Scientist: A binder at this site has to cover hydrophobic side chains on helices, satisfy the polar groups around them and meet the backbone of a strand. The target is a GNAT family acetyltransferase from Erysipelothrix, possibly a single domain of it, and the binder is a nanobody.

The target sequence is: MITIQTTTIEQVLPIRHKAMYPDGPITLAQTEDDLHATHYGLFIDQQCLSVITAVDHDDTIQLRKFATLPSLQNQGYGSMLLSHVLSLYNGRIILNARTSKISYYKRFGFRQTNQTFTRNDIDYCIMEVLR

The starting nanobody is: QVQLVESGGGLVQAGGSLRLSCAASGSTSSIYLGGWYRQAPGKQRELVATIIYTGATNYADSVKGRFTISRDNAKNTVYLQMNSLKPEDTAVYYCRHIYMRGSIGDEYWGQGTQVTVSS

This is the structural model for those sequences.
């Protein structure tokens, strides 16, 4: 049984850690916004496989920390989760996309903005969609 | 209630092409995620390709540039075009459809179709 539902930071952190920060402490997976953000997970038989966090900035929703368990990446689970979560919100939705992922997010209706930045030698573009 | 039927498998010479089809019966919904997997003798089932309702696709590295997944929502059918086939592509190919009911995904698998690539 595949389900997409809100979940807790306790479910989200291990997935972020394994997928995004496998060689560092789990505290690297935490954000300041986690206490007040909405966390979503895709589950198979009660096991969380893919996660994304939505942060409400009044008139804009920021999607952050989109991660899928490494052994289960590229099977469409992340895409299922992302498309479902997008269907839950209206208005402006943004995310920080690695340059290598711009075309991936365009398939979900996101477009590039002219806002870019570099962090830890990785180039990002802020992308947005109006829902 | 939903049943998936694969077709288009068979025996083909290396370098040849096949087109697999996976049609769903009993569904009134559009396909949310379509996928093809394969399993060779003595190996685990592995991902070949996926496509979601937005048109976004993913491919296993071993098939990129040779295989193309596509869909026809009017026919509730997912296709796999396999070009430049190699003996290593020999396997039983299984299709998978996922349909969403709100936040719940209903998963269906086909029974499999044999693809054999001779050298």
């Amino acid at each position: 049984m595949i389900t997409i539902q809100t979940t807790t930071i306790e479910q989200v952190l291990p997935i972020r850690h394994k997928a995004m920060y496998p060689d560092g402490p789990i505290t690297l997976a935490q954000t300041e916004d986690d206490l007040h953000a909405t966390h979503y997970g895709l589950f198979i038989d009660q096991q969380c496989l893919s996660v994304i966090t939505a942060v409400d900035h009044d008139d804009t929703i920021q999607l952050r920390k989109f991660a899928t368990l490494p052994s289960l990446q590229n099977q469409g689970y992340g895409s299922m989760l992302l498309s479902h979560v997008l269907s839950l919100y209206n208005g402006r939705i943004i995310l920080n996309a690695r340059t290598s992922k711009i075309s991936y997010y365009k398939r979900f209706g996101f477009r590039q903005t002219n806002q870019t930045f570099t962090r830890n030698d990785i180039d990002y573009c802020i992308m947005e969609v109006l829902r | 209630q939903v049943q998936l039927v694969e077709s288009g498998g068979g025996l083909v010479q290396a370098g040849g092409s096949l087109r697999l089809s996976c049609a769903a019966s009993g569904s009134t919904s559009s396909i949310y995620l379509g996928g093809w997997y394969r399993q060779a003798p003595g190996k685990q089932r592995e991902l070949v390709a996926t496509i979601i309702y937005t048109g976004a696709t993913n491919y296993a590295d071993s098939v990129k540039g040779r295989f193309t997944i596509s869909r026809d929502n009017a026919k509730n059918t997912v296709y796999l075009q396999m070009n430049s086939l190699k003996p290593e592509d020999t396997a039983v190919y299984y299709c998978r459809h996922i349909y969403m009911r709100g936040s719940i995904g209903d998963e269906y698998w086909g029974q499999g179709t044999q693809v054999t690539v001779s050298s």

Numbering runs sequentially along each chain, without an antibody scheme. How do the two fit together?

Colleague: Every structure and outcome here is computed, and none is confirmed by experiment. The nanobody's CDR1 lies against the target helix carrying Met80, CDR2 reaches target Arg107 and Phe108, and CDR3 pairs with the target's N-terminal strand. Each round makes swaps in the reference, the best design so far, and is judged against it.

Scientist: What does Gly105Val do in CDR3?

Colleague: It ranks far lower. Gly105 forms a backbone hydrogen bond with target Ile2, whereas the valine variant has no reliably predicted binding position. A branched side chain may crowd the paired strands.

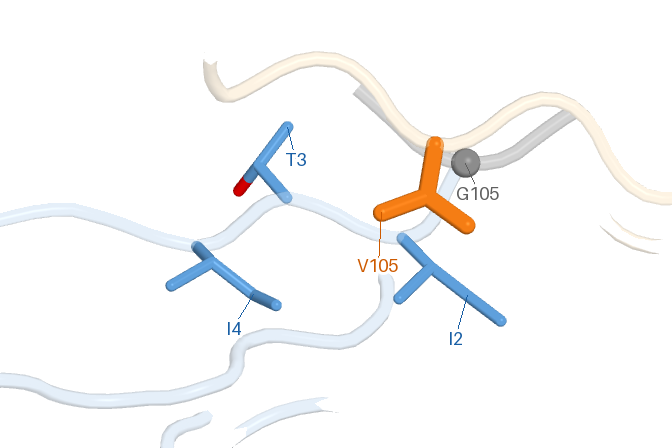
Gly105Val is shown with the old side chain in gray, the new one in orange, and target Ile2, Thr3 and Ile4 in blue. Here and below, any dashes link polar atoms that lie close in one sampled model; only those that persist from model to model count as bonds in the text.

Scientist: And Arg96Ser, at the base of CDR3?

Colleague: The modelled interface deteriorates sharply. Arg96 donates a hydrogen bond to target Tyr77, and with serine the nanobody's placement becomes uncertain. Serine is probably too short to span that gap.

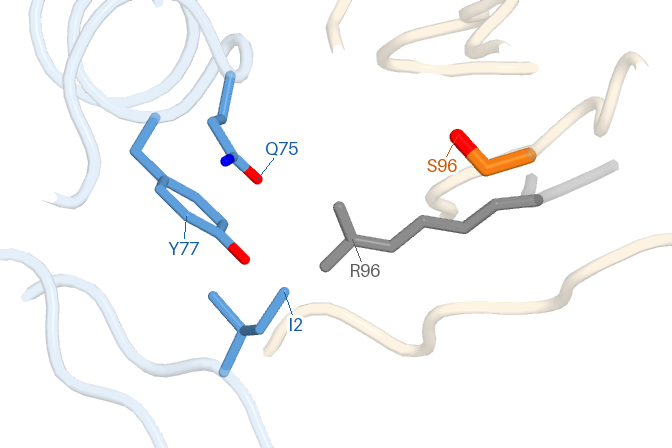
Arg96Ser is shown with target Ile2, Gln75 and Tyr77.

Scientist: How does Leu33Glu fare in CDR1?

Colleague: It is predicted to weaken binding greatly. Leu33 rests against target Gly76 and Met80, and no dependable complex emerges with glutamate. Burying a charge on this nonpolar patch would likely cost hydration with little in return.

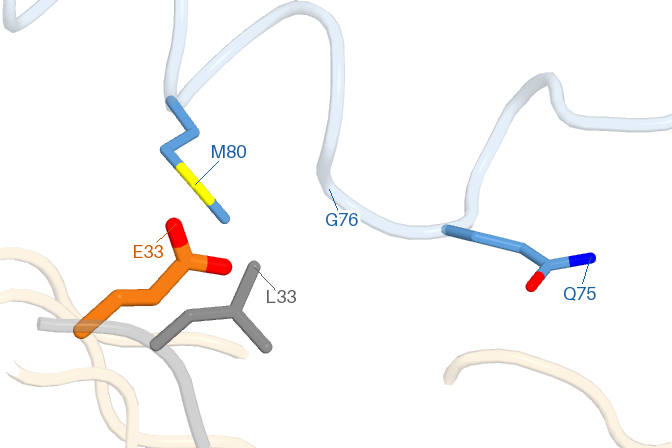
Leu33Glu appears beside target Gln75, Gly76 and Met80.

Scientist: What about Ile104Phe in CDR3?

Colleague: It ranks about the same, so the reference keeps isoleucine. Ile104 lies against target Met1, and phenylalanine keeps that contact while also reaching target Thr3. The ring seems to fit, but the added contact brings no evident advantage.

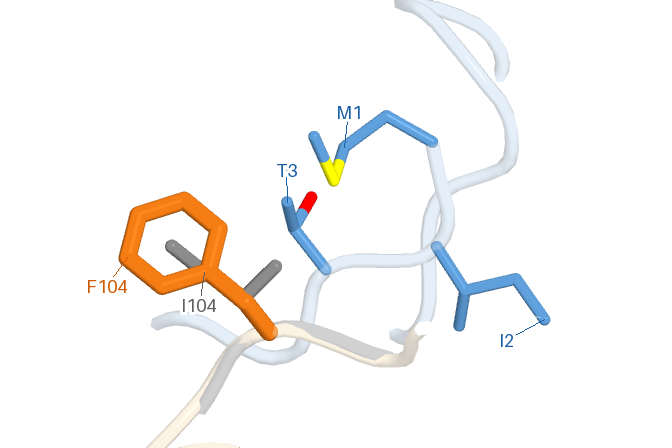
Ile104Phe is drawn with target Met1, Ile2 and Thr3.

Scientist: Back in CDR1, what happens with Leu33Tyr?

Colleague: That ranks far lower. Leucine's fit against target Gly76 and Met80 gives way to an unresolved arrangement. Taken with glutamate, this suggests a preference for a moderately sized nonpolar side chain, since tyrosine adds both bulk and a hydroxyl.

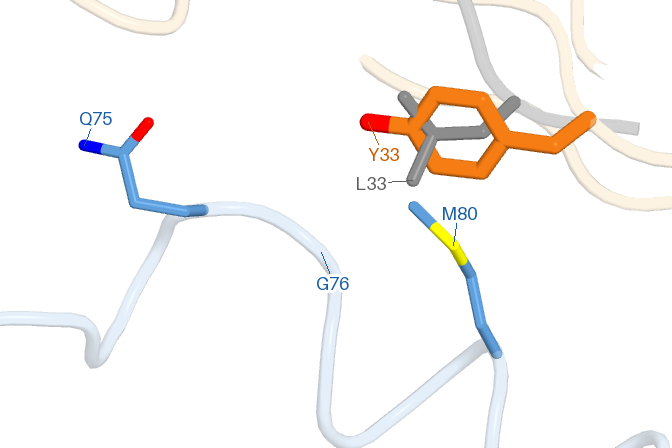
Leu33Tyr is shown with target Gln75, Gly76 and Met80.

Scientist: What follows from Ser103Gly in CDR3?

Colleague: The swap is predicted to diminish binding. Glycine preserves the backbone hydrogen bond with target Ile4 but loses serine's packing against it. New contacts from binder Ala56 to target Phe108 and binder Met100 to target Ile4 apparently do not compensate. Glycine may also loosen the loop.

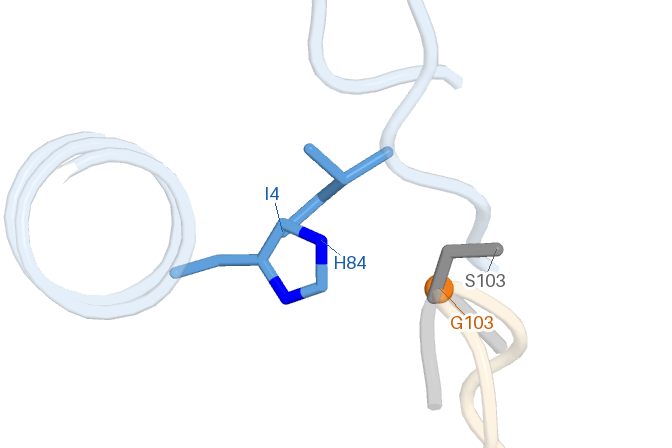
Ser103Gly appears with target Ile4 and His84.

Scientist: How about Thr54Pro+Asn58Asp+Glu107Lys, across CDR2 and CDR3?

Colleague: The modelled interface deteriorates severely. In the reference, binder Thr54 meets target Phe108, binder Asn58 meets target Asn74, and binder Glu107 grazes target Ile2. The variant cannot be placed reliably. Proline restricts the backbone and the other swaps alter charge, but their effects cannot be separated.

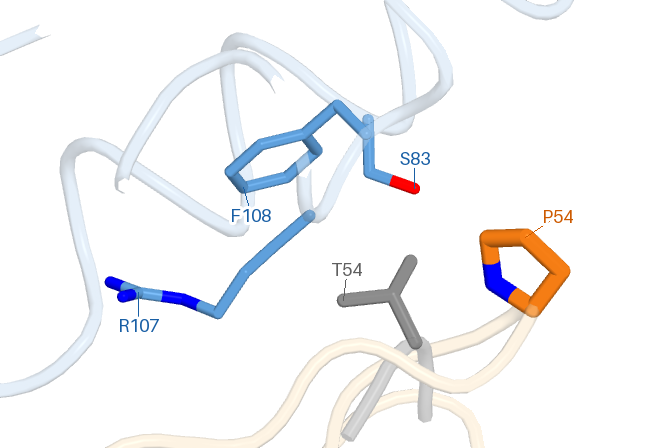
Thr54Pro is drawn with target Ser83, Arg107 and Phe108.

Scientist: What does Arg96Asp do in CDR3?

Colleague: It is predicted to diminish binding greatly. As with serine, no trustworthy complex replaces the one where arginine bonds to target Tyr77. Both replacements are short and lack the guanidinium group, so losing a long donor may suffice, even without charge reversal.

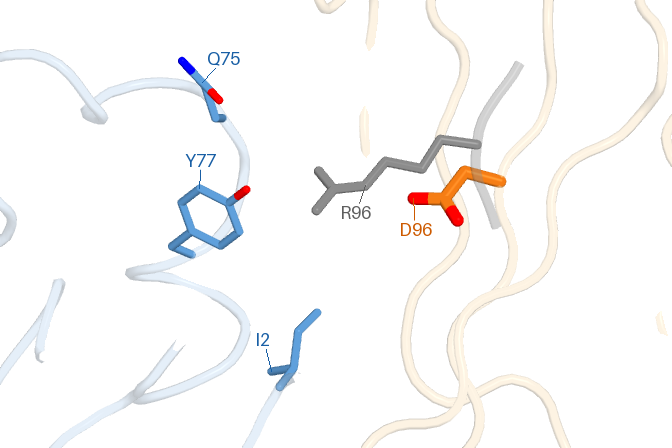
Arg96Asp is shown with target Ile2, Gln75 and Tyr77.

Scientist: And Thr50Gln+Ile104His+Gly105Met, in CDR2 and CDR3?

Colleague: This round ranks far lower. The original residues contact target Gln75, Met1 and Ile2, respectively, while the new contacts are too uncertain to describe. Methionine might crowd the strand pairing, as suspected for valine, though either accompanying swap could contribute.

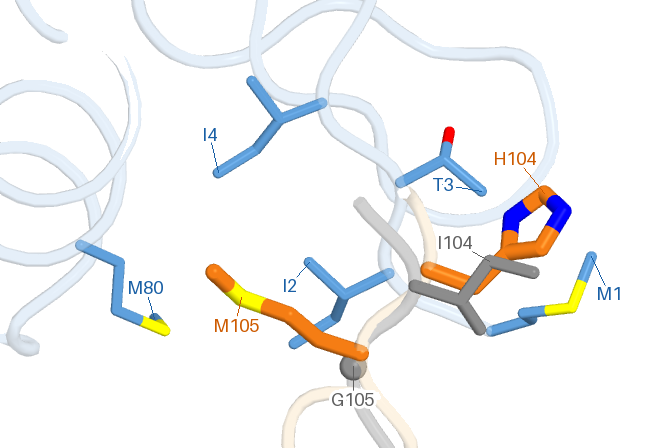
Gly105Met and Ile104His appear with target Met1, Ile2, Thr3, Ile4 and Met80.

Scientist: What comes of Gly55Asp+Arg101Ala+Ser103Gly, in those same loops?

Colleague: The combination ranks lower. Binder position 55 loses a faint contact with target Arg107, and binder position 101 has no stable partner before or after. Gly103 again keeps the backbone bond to target Ile4 without the packing, while binder Met100 gains contact there. Ser103Gly ranks lower alone, so it could explain the decline.

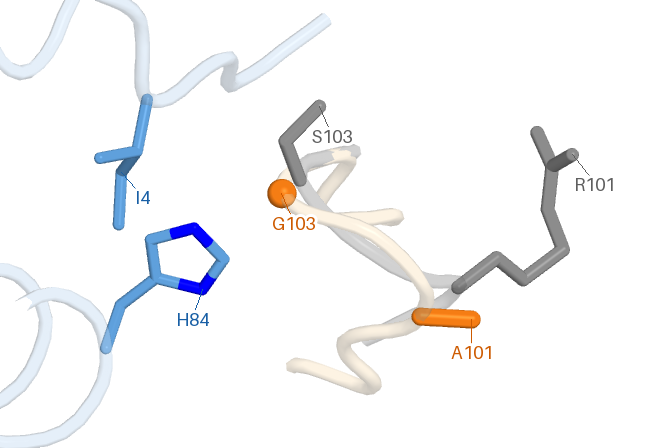
Ser103Gly and Arg101Ala are drawn with target Ile4 and His84.

Scientist: How does Thr54Asn fare in CDR2?

Colleague: It ranks far higher and becomes the reference. Threonine leans on target Phe108, whereas asparagine settles against target Arg107, with hydrogen bonding that involves both its own backbone and the arginine's. Binder Leu47 loses contact with target Gln75. The gain plausibly comes from directional bonds anchoring CDR2 to the helix.

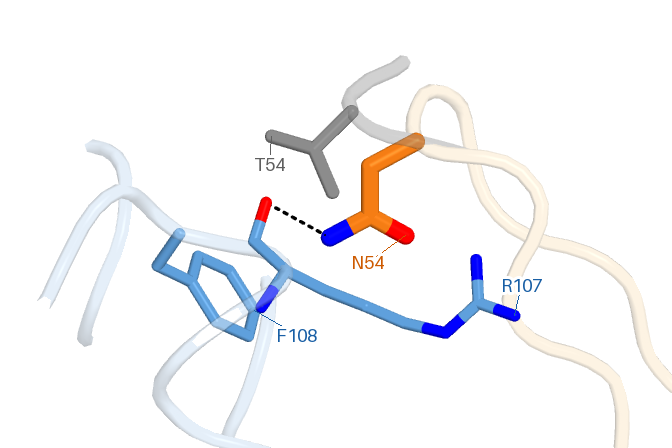
Thr54Asn is shown with target Arg107 and Phe108.

Scientist: On that reference, what does Ile104Gln do in CDR3?

Colleague: It is predicted to weaken binding. Isoleucine's packing against target Met1 gives way to glancing contacts with target Met1, Ile2 and Thr3. Binder Leu47 regains target Gln75, but hydrogen bonds from binder Asn58 to target Asn74 and binder Gly102 to target His84 disappear. Since phenylalanine is tolerated, hydrophobic character probably matters here.

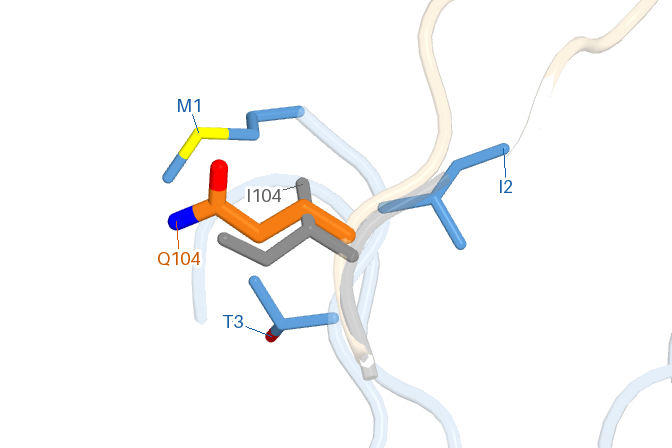
Ile104Gln appears beside target Met1, Ile2 and Thr3.

Scientist: What about Tyr32Phe+Asn58Asp+Ser103Asn, with a swap in each CDR?

Colleague: The modelled interface improves, and all three swaps enter the reference. Phe32 gives up tyrosine's hydrogen bonds to target Ser79 and Ser83 but nestles against both and target Met80. Asp58 stays against target Asn74 without the former hydrogen bond, and binder Tyr53 loses contact with target Ser83.

Asn103 keeps the backbone pairing and packing with target Ile4, adds a hydrogen bond to that residue's backbone and reaches target His84. This may outweigh the losses, but no swap is isolated, so the credit belongs to the set.

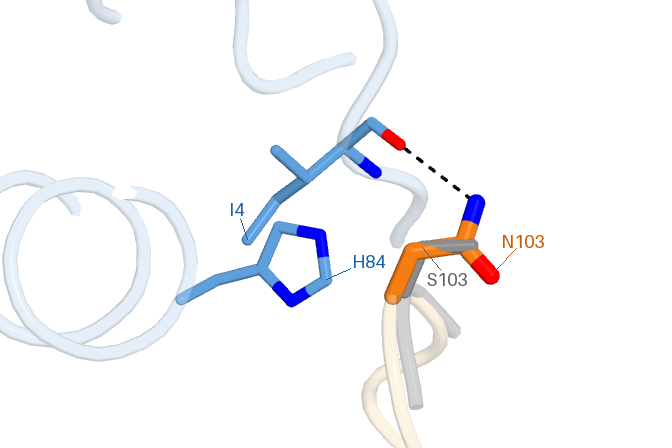
Ser103Asn is drawn with target Ile4 and His84.

Scientist: And Ala56Trp in CDR2?

Colleague: It is predicted to strengthen binding and is carried forward. Alanine only brushes target Arg107, while tryptophan spreads across target Ser103, Tyr104 and Arg107. The broad indole probably covers helix surface that a methyl group cannot reach, offsetting a lost contact between binder Tyr53 and target Phe108.

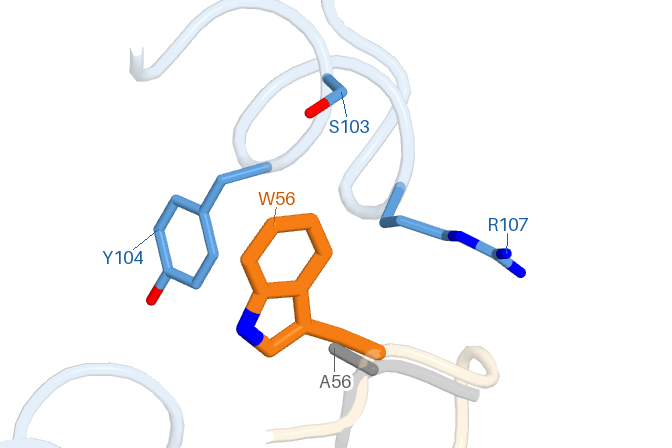
Ala56Trp is shown with target Ser103, Tyr104 and Arg107.

Scientist: What happens with Leu33Val+Ile98Pro+Asn103Arg, in CDR1 and CDR3?

Colleague: That design ranks far lower. In the reference, Leu33 contacts target Gly76, Ile98 contacts target Met80, and Asn103 engages target Ile4 and His84. The variant has no convincing docked arrangement. Valine shortens a nonpolar side chain, proline removes a backbone donor, and arginine adds bulk and charge, so any of them could be responsible.

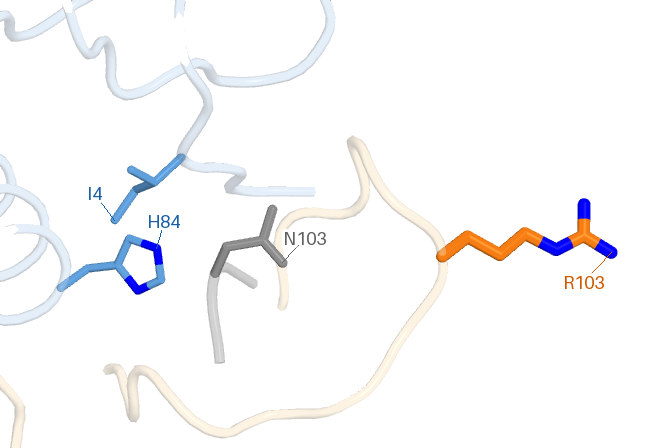
Asn103Arg is overlaid on the earlier design's pose, with target Ile4 and His84.

Scientist: How does Gly105Ala fare in CDR3?

Colleague: The ranking is essentially unchanged, and the reference keeps glycine. Alanine preserves the backbone bond with target Ile2 and adds packing against it, as does binder Glu107. A methyl group apparently fits, without a clear benefit.

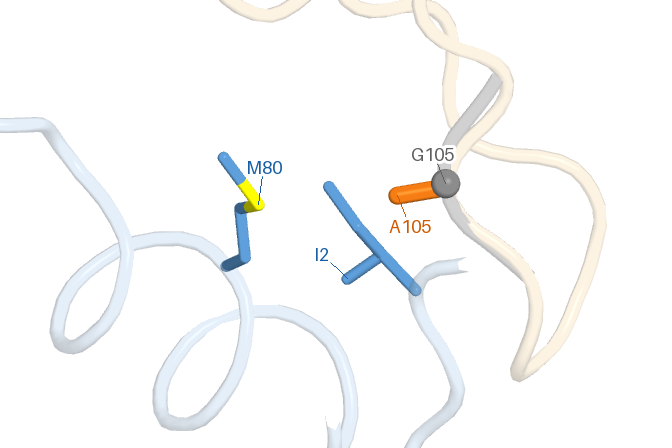
Gly105Ala appears with target Ile2 and Met80.

Scientist: And Gly105Gln at the same position?

Colleague: The modelled interface deteriorates markedly. Glycine's pairing with target Ile2 gives way to an uncertain placement. With alanine tolerated and both valine and glutamine disfavored, limited space is a likelier explanation than polarity.

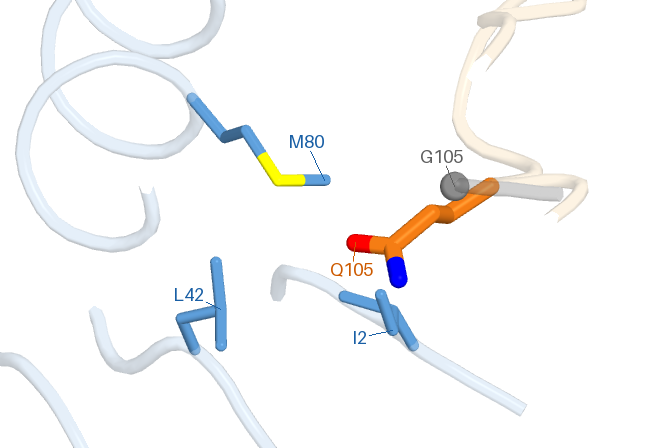
Gly105Gln is overlaid on the earlier design's pose, with target Ile2, Leu42 and Met80.

Scientist: Which design stands highest overall?

Colleague: The one carrying Tyr32Phe+Thr54Asn+Ala56Trp+Asn58Asp+Ser103Asn. It ranks far higher than the start, and its interface is predicted with confidence.

Its sequence is: QVQLVESGGGLVQAGGSLRLSCAASGSTSSIFLGGWYRQAPGKQRELVATIIYNGWTDYADSVKGRFTISRDNAKNTVYLQMNSLKPEDTAVYYCRHIYMRGNIGDEYWGQGTQVTVSS

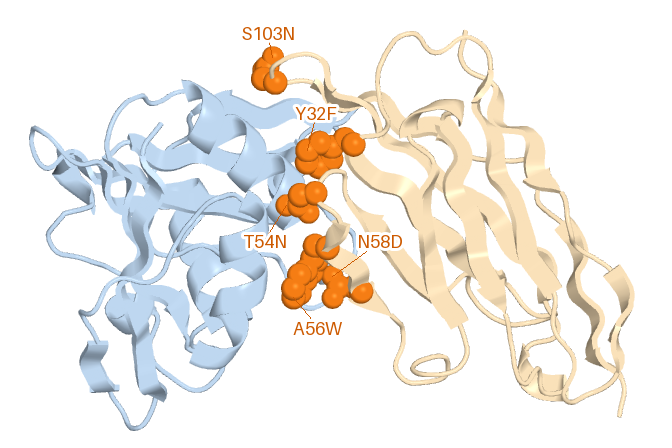
The whole complex shows the target in pale blue and the binder in pale orange, with side chains that differ from the start as orange spheres.

Scientist: So what does this target want from a binder?

Colleague: The predictions favor a CDR3 whose backbone pairs with target Ile2 and Ile4. On the binder, that goes with glycine or alanine at 105, a hydrophobic residue at 104, and a compact polar side chain at 103, where asparagine is favored as part of a set with Phe32 and Asp58.

Against the central helix and its preceding loop, they favor binder Leu33 on target Gly76 and the long donor Arg96 reaching target Tyr77. Binder Phe32, Ile98 and Met100 cover target Met80, while framework Tyr37 bonds to target Gln75. Around target Arg107, the clearest individual gains come from hydrogen-bonding asparagine at binder position 54 and broad, aromatic tryptophan at 56.

The binder changes to avoid, by these predictions, are side chains larger than alanine at 105, short ones at 96, charge or extra bulk at 33, glutamine at 104 and glycine at 103.